User: The target is an OmpH family outer membrane protein from unclassified Flavobacteriales, possibly just one domain of it. How does this 63-residue minibinder sit on it?

Target: MANTFYNWTAILILLFLHFKNYFMLKKCFCLFVFFSIYFCEGQKVAYVDSKYILNNIPEFTSAQEEIEDLSKMWEEEIQNLYLEIEKMYKSYKAEKYLLPEKEKKAFEENIIAREQEVREYQKSLFGPDGKLYKKQREKIEPIQEIIYNAIQEYAEKNRYEIIFDKSSELIMLYSNEDLDISNDILDQLGYNY

Starting design: SSERRRELEEELAALQAKLAQLEAQLAATPASESYERRQLEGKIEIVEAKIRITEFNLEYVPD

The predicted pose of the binder on its target:
Amino acid sequence: MANTFYNWTAILILLFLHFKNYFMLKKCFCLFVFFSIYFCEGQKVAYVDSKYILNNIPEFTSAQEEIEDLSKMWEEEIQNLYLEIEKMYKSYKAEKYLLPEKEKKAFEENIIAREQEVREYQKSLFGPDGKLYKKQREKIEPIQEIIYNAIQEYAEKNRYEIIFDKSSELIMLYSNEDLDISNDILDQLGYNY
Amino acid sequence: SSERRRELEEELAALQAKLAQLEAQLAATPASESYERRQLEGKIEIVEAKIRITEFNLEYVPD
């Protein structure tokens, strides 16, 4: 008799606690699902074609033209200097039989010294570390920096996680054209395409 | 564009042909002709620099 009454109250308490636990569990689950939606963001990625971007920047085209013009100007200058040396050599060959040995040697040494000066000057312009190569870098690197900074700014504004360069050594076997932001970078920089 | 790429490729090919011509002339020039050999070496250096510039420009042309 007393065991039966305690069993009823225990069942009711367990049912109340079970119902209360389910209600709390439902609330916790709904809150968890709600917060999970807030944290469930896909990775946002894009790509650019840096070669395409550069080709639509007039300053890049202008820089390439300036380098070509410098190359032509310096080549012509060097050619004229070698023509001068050729004239010295022809004059020497025509007159050397009339010169004392001391004067022949001095003339030859002067031609060789002049030729060496022109060769060193040419190397300073066209050599691997010459002015032509240095000028190309000086003109192009600032433009590349402008593009890099524009990409960084665009990525931050639009919350991109990664932006790939299609023109890099990275192999892209497939890419959705909707992820190409190259024209958006040009728009941000104020260039037509 | 495809036209810009074609122009640069033609220029590169012409420069490479010029380089080959100059190298052949240098190989055919006796060591006793030191003045002519040094002039050919100078011309080769200029053509090599122009090749480097043209190759750089080609790198930045879209496919």

Model: Mostly through its second helix, which lies across a largely helical site. The binder's Ile46 and Ala49 meet the target's Phe126, while its Ile53, Phe56 and Tyr60 cover a nonpolar stretch including the target's Ile67, Ile140 and Phe60. Salt bridges flank these contacts. All structures and outcomes here are computed predictions, based on how a model rates the interface, and none is measured.

User: I'll name edits in the binder and their partners on the target. The first round makes p.Arg38Val and p.Val61Leu. Arg38 forms a salt bridge with Glu115 and lies against Arg119, while Val61 grazes Lys51 and Asn55. What happens?

Model: The pair is predicted to weaken binding, so the starting design remains the baseline. Leu61 stays peripheral, and Val38 has no lasting contact, perhaps because it is too short to reach the target.

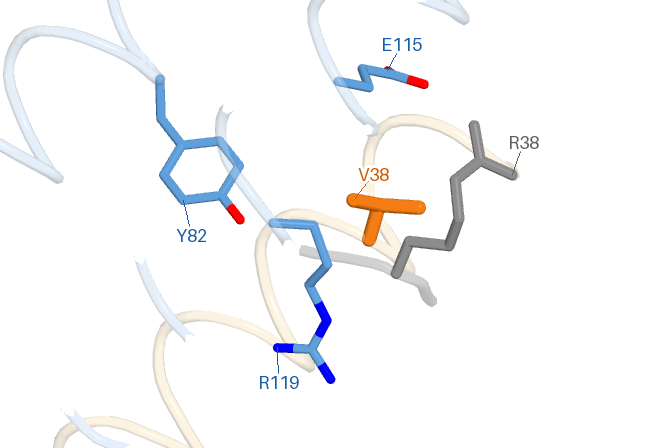
Binder edit p.Arg38Val near Tyr82, Glu115 and Arg119, with the old side chain gray, the new one orange and target residues blue. These views use one predicted model apiece and draw its polar contacts as dashes; the text counts only contacts that most of the models share.

User: What about p.Ala49Val with p.Glu59Asn? Ala49 touches Phe126, and Glu59 makes a backbone hydrogen bond to Lys51.

Model: This design is less likely to bind, by the model. Both contacts survive, but the binder's Ile53 leaves Ile67 and its Asn57 loses a hydrogen bond to Glu68. The branched valine may crowd a tight spot and shift the helix.

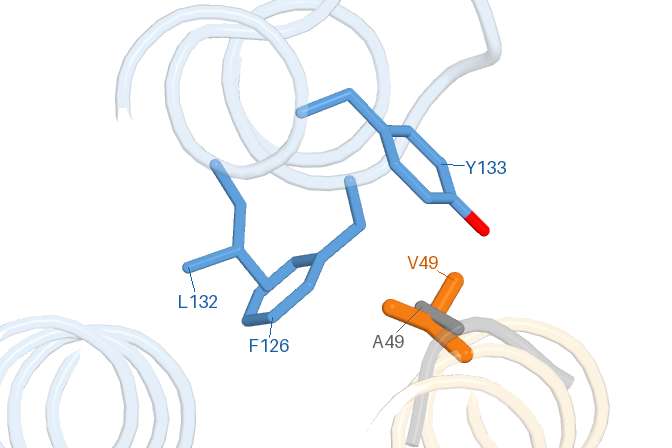
p.Ala49Val beside the target's Phe126, Leu132 and Tyr133.

User: Next are p.Arg38Gln and p.Glu45Arg. Arg38 has its Glu115 salt bridge, and Glu45 hydrogen-bonds to Gln122.

Model: A weaker binder is expected. Gln38 hydrogen-bonds to the target's Arg119. Arg45 keeps Gln122 and reaches Phe126, but also brings its positive charge up against Lys123, a plausible source of repulsion.

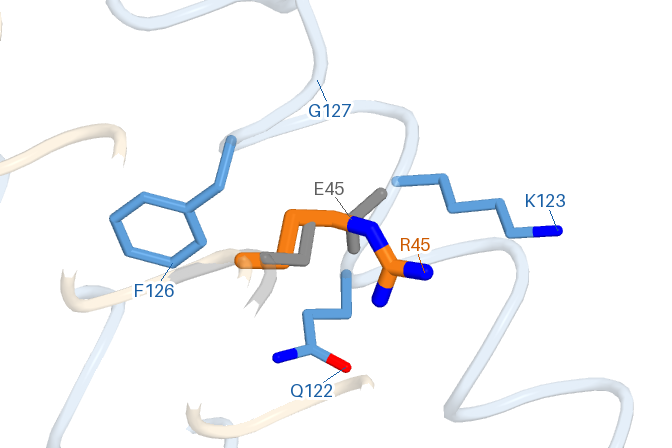
p.Glu45Arg with the target's Gln122, Lys123 and Phe126.

User: And p.Gln39Lys with p.Ile53Met? Gln39 only brushes Tyr82, while Ile53 rests on Ile67 and Leu132.

Model: Together they are predicted to strengthen binding, and both enter the baseline. Lys39 forms a salt bridge with the target's Glu86, and the longer, flexible Met53 spreads across Ile67, Glu68, Ser71 and Gln136. Either the charge pairing or the wider coverage could be responsible.

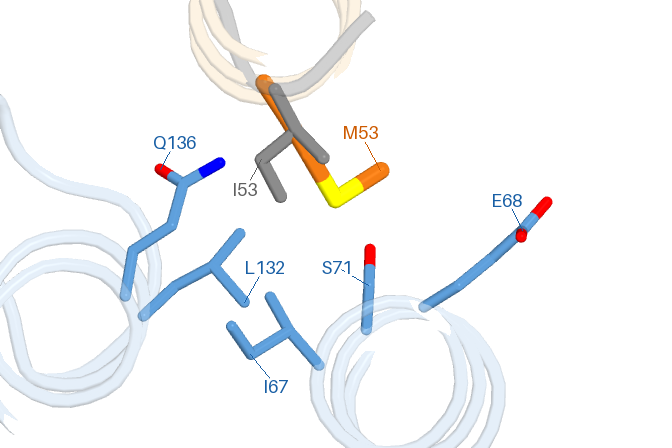
p.Ile53Met among the target's Ile67, Glu68, Ser71, Leu132 and Gln136.

User: On that baseline, Arg4 in the first helix skims Gln64, and Lys50 pairs with Glu75. How do p.Arg4Leu and p.Lys50Asn fare?

Model: The design becomes much less likely to bind, by the model. Leu4 hardly meets the target, and Asn50 swaps the salt bridge for a hydrogen bond to Ser71. The binder's Tyr60 also slips off Gln144. A short polar residue may suit position 50 poorly, but the edits aren't separated.

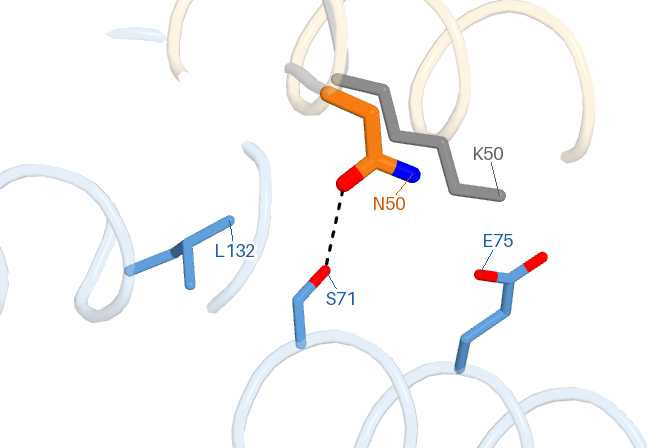
p.Lys50Asn near the target's Ser71, Glu75 and Leu132.

User: Take p.Ile46Lys and p.Arg52Tyr. Ile46 nestles against Glu75, Gln122 and Phe126, and Arg52 hydrogen-bonds to the backbone of Phe126.

Model: Predicted binding weakens sharply. The model cannot place this binder reliably, so there are no new contacts to read. Burying a charge beside the target's Phe126 ring could be costly, as could removing the arginine that holds its backbone.

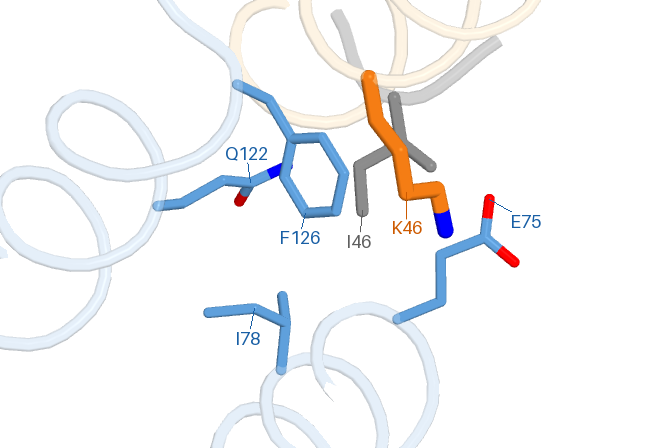
p.Ile46Lys with the target's Glu75, Ile78, Gln122 and Phe126.

User: How about p.Tyr35His and p.Met53Leu? Tyr35 lies against Ile85, Glu86 and Glu115, and Met53 spans Ile67, Glu68, Ser71 and Gln136.

Model: That is expected to be a far weaker binder. His35 hydrogen-bonds to the target's Glu86 and Glu115 and touches Tyr89, but leaves Ile85. Leu53 keeps just Ile67 and Glu68. The new polar bonds may not repay the lost surface coverage.

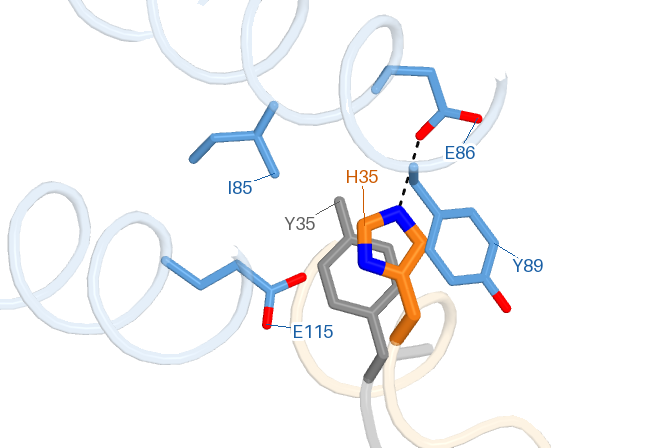
p.Tyr35His among the target's Ile85, Glu86, Tyr89 and Glu115.

User: This round combines p.Tyr35Asp, p.Arg38Lys and p.Arg52Ile. The old residues supply the ring against Ile85, the Glu115 salt bridge and the bond to Phe126's backbone, respectively.

Model: By the model, binding is far less likely, and no dependable arrangement emerges. Aspartate would put a negative charge near the target's Glu86 and Glu115, and an isoleucine side chain cannot donate a hydrogen bond. Both are plausible costs.

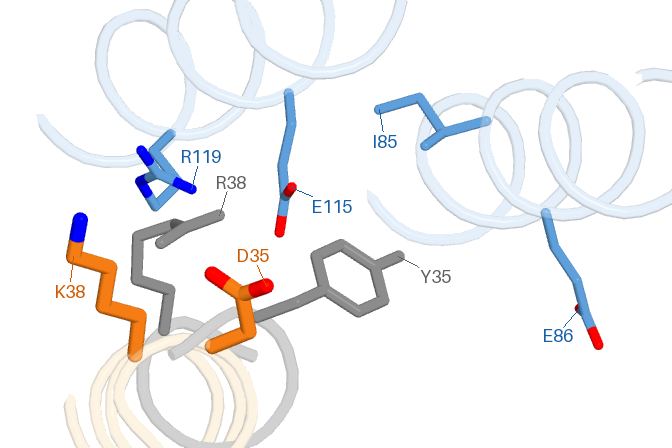
p.Tyr35Asp and p.Arg38Lys near the target's Ile85, Glu86, Glu115 and Arg119.

User: What do p.Lys50Arg and p.Glu59Ala do? Lys50 pairs with Glu75, and Glu59's backbone bonds to Lys51.

Model: They are predicted to weaken binding considerably. Both interactions persist, while the binder's Tyr60 loses Gln144 and its Tyr35 gains Tyr89. These contacts don't explain so large a drop.

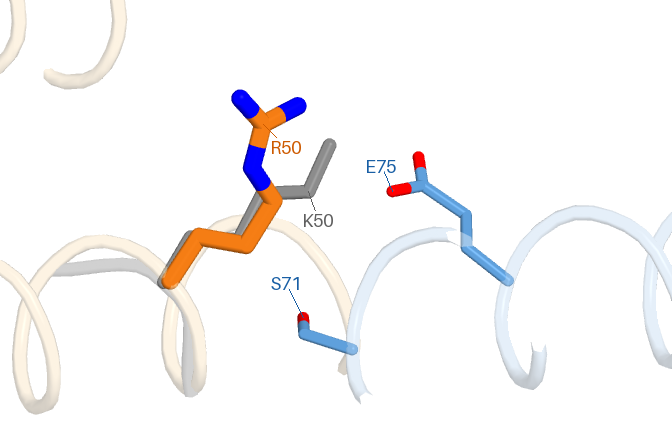
p.Lys50Arg beside the target's Ser71 and Glu75.

User: Now p.Arg52Lys with p.Val61Leu. Arg52 holds Phe126's backbone, and Val61 just brushes Lys51.

Model: The model expects a much weaker binder. Lys52 lies against the target's Tyr133 and no longer bonds to Phe126, while Leu61 remains marginal. Positive charge alone seems insufficient at 52, where arginine's reach and flat hydrogen-bonding group may matter.

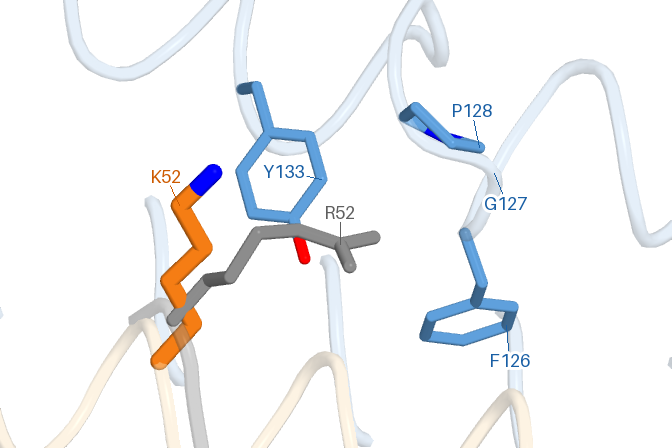
p.Arg52Lys with the target's Phe126, Gly127, Pro128 and Tyr133.

User: And p.Lys39Glu plus p.Asn57Gln? Lys39 pairs with Glu86, and Asn57 hydrogen-bonds to Gln64.

Model: This version is far less likely to bind, by the model. Glu39 finds no stable partner, Gln57 switches to the target's Glu68, and the binder's Tyr35 comes off Ile85. Reversing the charge that faces Glu86 probably hurts, though Gln57 may contribute.

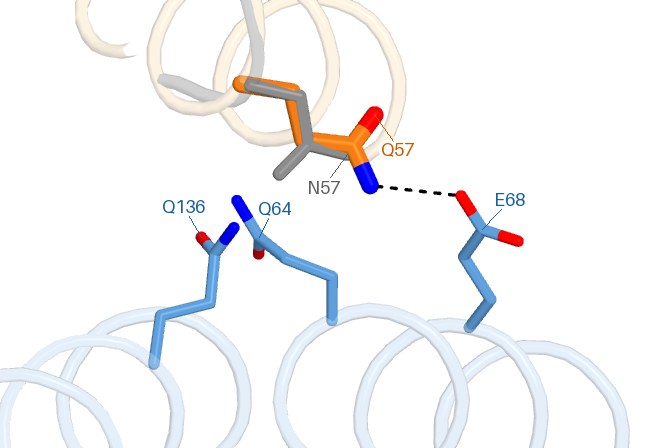
p.Asn57Gln near the target's Gln64, Glu68 and Gln136.

User: Consider p.Tyr35Phe and p.Tyr60Ser. Tyr35 meets Ile85, Glu86 and Glu115. Tyr60 covers Leu54 and Phe60, hydrogen-bonds to Gln144 and makes a backbone bond to Asn55.

Model: The combination is predicted to weaken binding. Phe35 keeps the tyrosine's partners and adds the target's Tyr89. Ser60 retains Asn55 and Phe60 but loses Leu54 and Gln144, so its small size is the likelier problem.

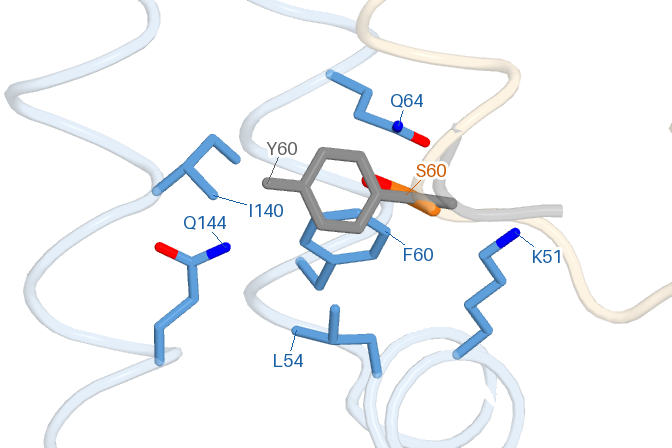
p.Tyr60Ser with the target's Leu54, Phe60, Ile140 and Gln144.

User: What of p.Lys43Gln, p.Ala49Gly and p.Tyr60Gln? Lys43 has no regular partner, Ala49 touches Phe126, and Tyr60 has the contacts just described.

Model: Predicted binding is about unchanged, and the baseline stays. Gln43 remains unengaged, and Gly49 only skims the target's Phe126 and Leu132. Gln60 keeps Asn55, Phe60 and the hydrogen bond to Gln144, suggesting that a long polar side chain can stand in for the ring.

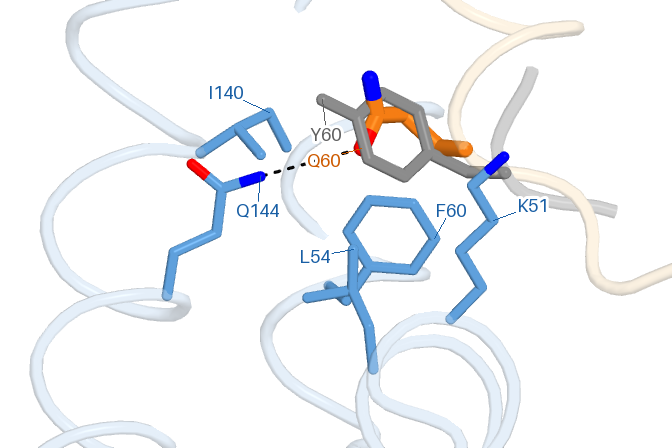
p.Tyr60Gln near the target's Leu54, Phe60 and Gln144.

User: Suppose p.Ala49Gly and p.Tyr60Gln come with p.Tyr35Phe, at the ring that meets Ile85, Glu86 and Glu115.

Model: That is expected to be a stronger binder, and all three edits join the baseline. Phe35 adds the target's Tyr89, and the binder's Ile46 gains Ile78. Gly49 makes little contact, and Gln60 holds Asn55 and Phe60 without the Gln144 bond. Comparison with the previous round points to Phe35, perhaps because a fully nonpolar ring suits that patch, although position 43 also differs.

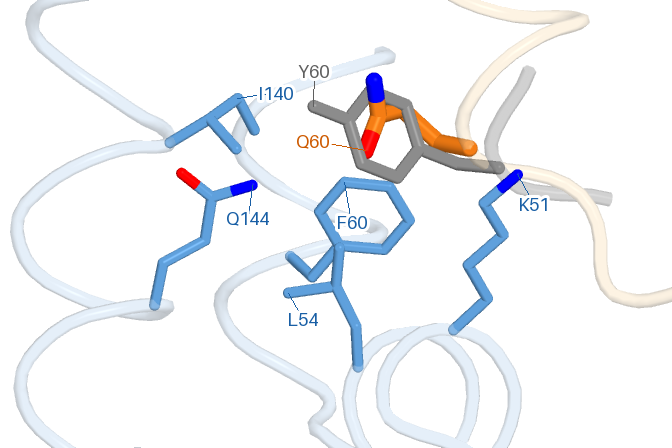
p.Tyr60Gln among the target's Lys51, Leu54, Phe60, Ile140 and Gln144.

User: Next come p.Arg38Ile and p.Val61Ala. Arg38 now hydrogen-bonds to Tyr89 as well as pairing with Glu115, and Val61 grazes Lys51 and Asn55.

Model: Binding becomes more likely, by the model, and both edits are carried forward. Ile38 rests against the target's Arg119, Ala61 stays peripheral, and the binder's Gln60 picks up Leu54 and Gln144. The Glu115 salt bridge appears dispensable. Isoleucine may reach Arg119 where valine falls short, without bringing a like charge, but Ala61 could share the credit.

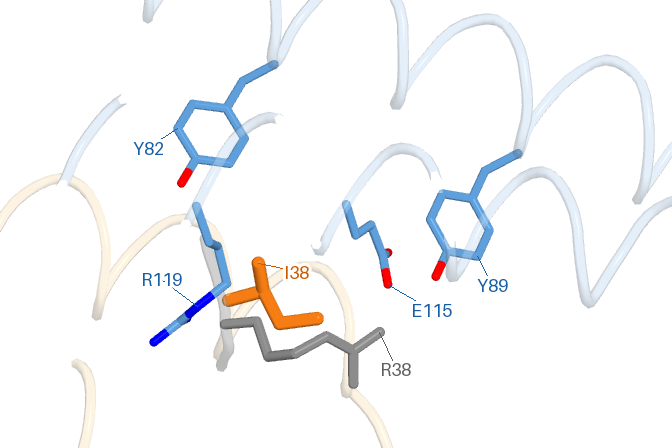
p.Arg38Ile beside the target's Tyr82, Tyr89, Glu115 and Arg119.

User: How do p.Arg52Pro and p.Ala61Met compare? Arg52 bonds to Phe126's backbone and leans on Pro128, while Ala61 skims Lys51 and Asn55.

Model: They are predicted to weaken binding. Pro52 gives up both contacts and merely brushes the target's Gln136, and Met61 gains nothing. Losing the arginine is the likely cost, and proline may also strain the helix.

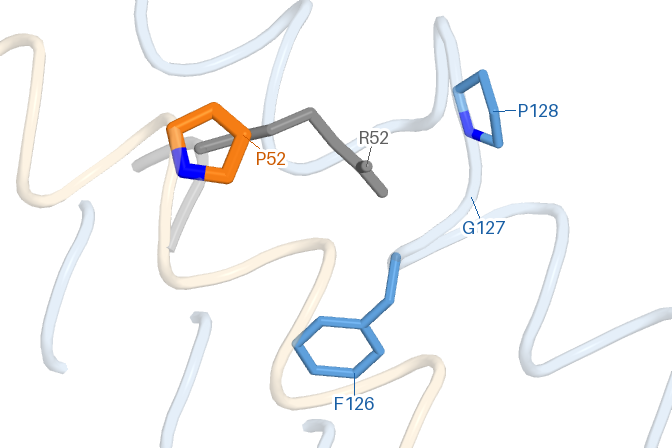
p.Arg52Pro with the target's Phe126, Gly127 and Pro128.

User: And p.Glu11Lys with p.Ile38Phe? Glu11 has no lasting contact, and Ile38 lies on Arg119.

Model: The design is about as likely to bind, by the model, so the baseline holds. Lys11 forms a salt bridge with the target's Glu68, and Phe38 touches Tyr82, Ile85, Glu115, Val118 and Arg119. The binder's Met53 loses Ile67, which may offset those gains.

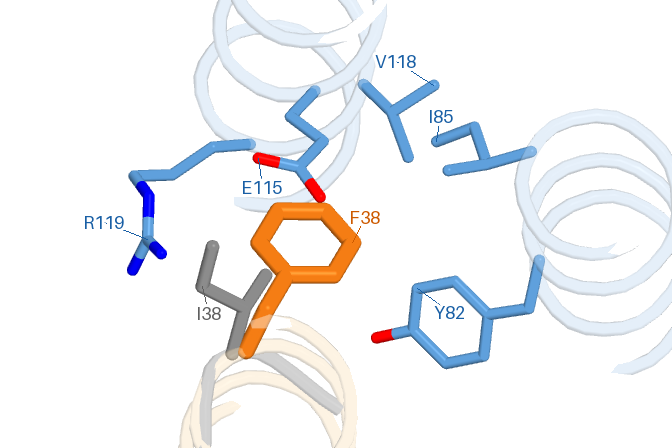
p.Ile38Phe among the target's Tyr82, Ile85, Glu115, Val118 and Arg119.

User: What if p.Glu11Lys comes with p.Glu45Val and p.Lys50Leu? Glu11 is unpaired, Glu45 bonds to Gln122 and touches Lys123, and Lys50 pairs with Glu75.

Model: The model expects no real change in binding, and the edits aren't kept. Lys11 again pairs with the target's Glu68, Val45 lies against Gln122 and Phe126, and Leu50 makes only glancing contact. The Glu75 salt bridge therefore seems replaceable, at least in this combination.

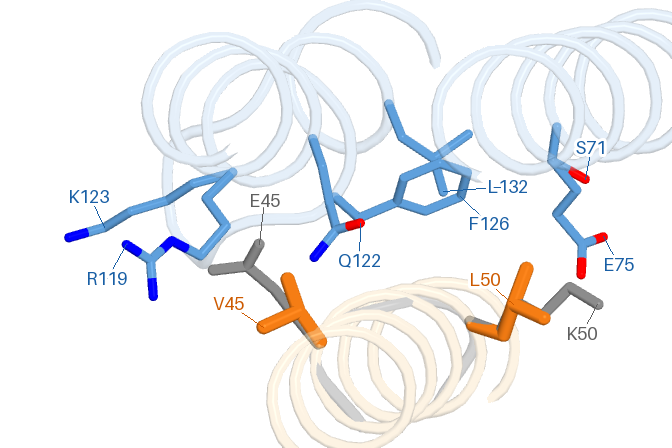
p.Glu45Val and p.Lys50Leu near the target's Glu75, Gln122, Lys123 and Phe126.

User: Which design comes out best overall?

Model: The baseline carrying p.Tyr35Phe, p.Arg38Ile, p.Gln39Lys, p.Ala49Gly, p.Ile53Met, p.Tyr60Gln and p.Val61Ala. It is expected to be a far stronger binder than the start, with a confidently modelled interface.

Final design: SSERRRELEEELAALQAKLAQLEAQLAATPASESFERIKLEGKIEIVEGKIRMTEFNLEQAPD

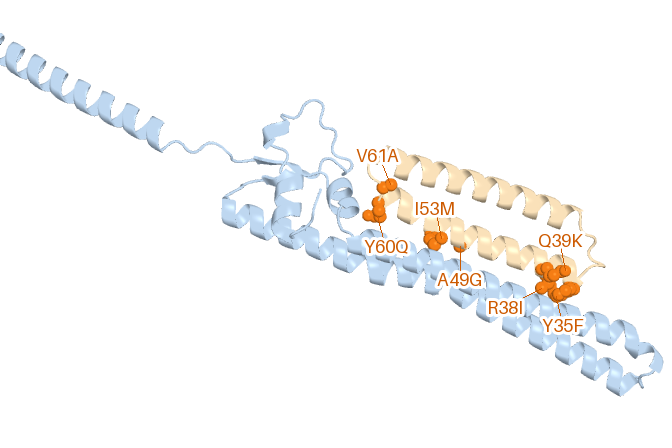
The final complex, with the target pale blue, the binder pale orange and side chains that differ from the start as orange spheres.

User: So what does this target want from a binder?

Model: The predictions favor a helix with a nonpolar face and a few well-placed polar groups, though edits come in combinations, so individual preferences are inferred. At one end, that means the binder's Phe35 against the target's Ile85 and Tyr89, a sizeable hydrophobic residue at 38 against Arg119, and Lys39 facing Glu86.

In the middle, they favor Ile46 and a small residue at 49 beside the target's Phe126, with Arg52 bonding to its backbone. Further along, Met53 covers the target's Ile67 and Leu132, the unedited Phe56 meets Ile140, and Asn57 bonds to Gln64. Binder position 60 suits a side chain long enough to reach Leu54 and Gln144, such as glutamine.

The predictions argue against acidic residues near the target's Glu86, positive charge at binder positions 45 or 46, bulk at 49 and serine at 60. Every design that replaces Arg52 or Glu59 also fares worse, although the contacts don't explain Glu59. An extra salt bridge or wider contact does not by itself ensure stronger predicted binding.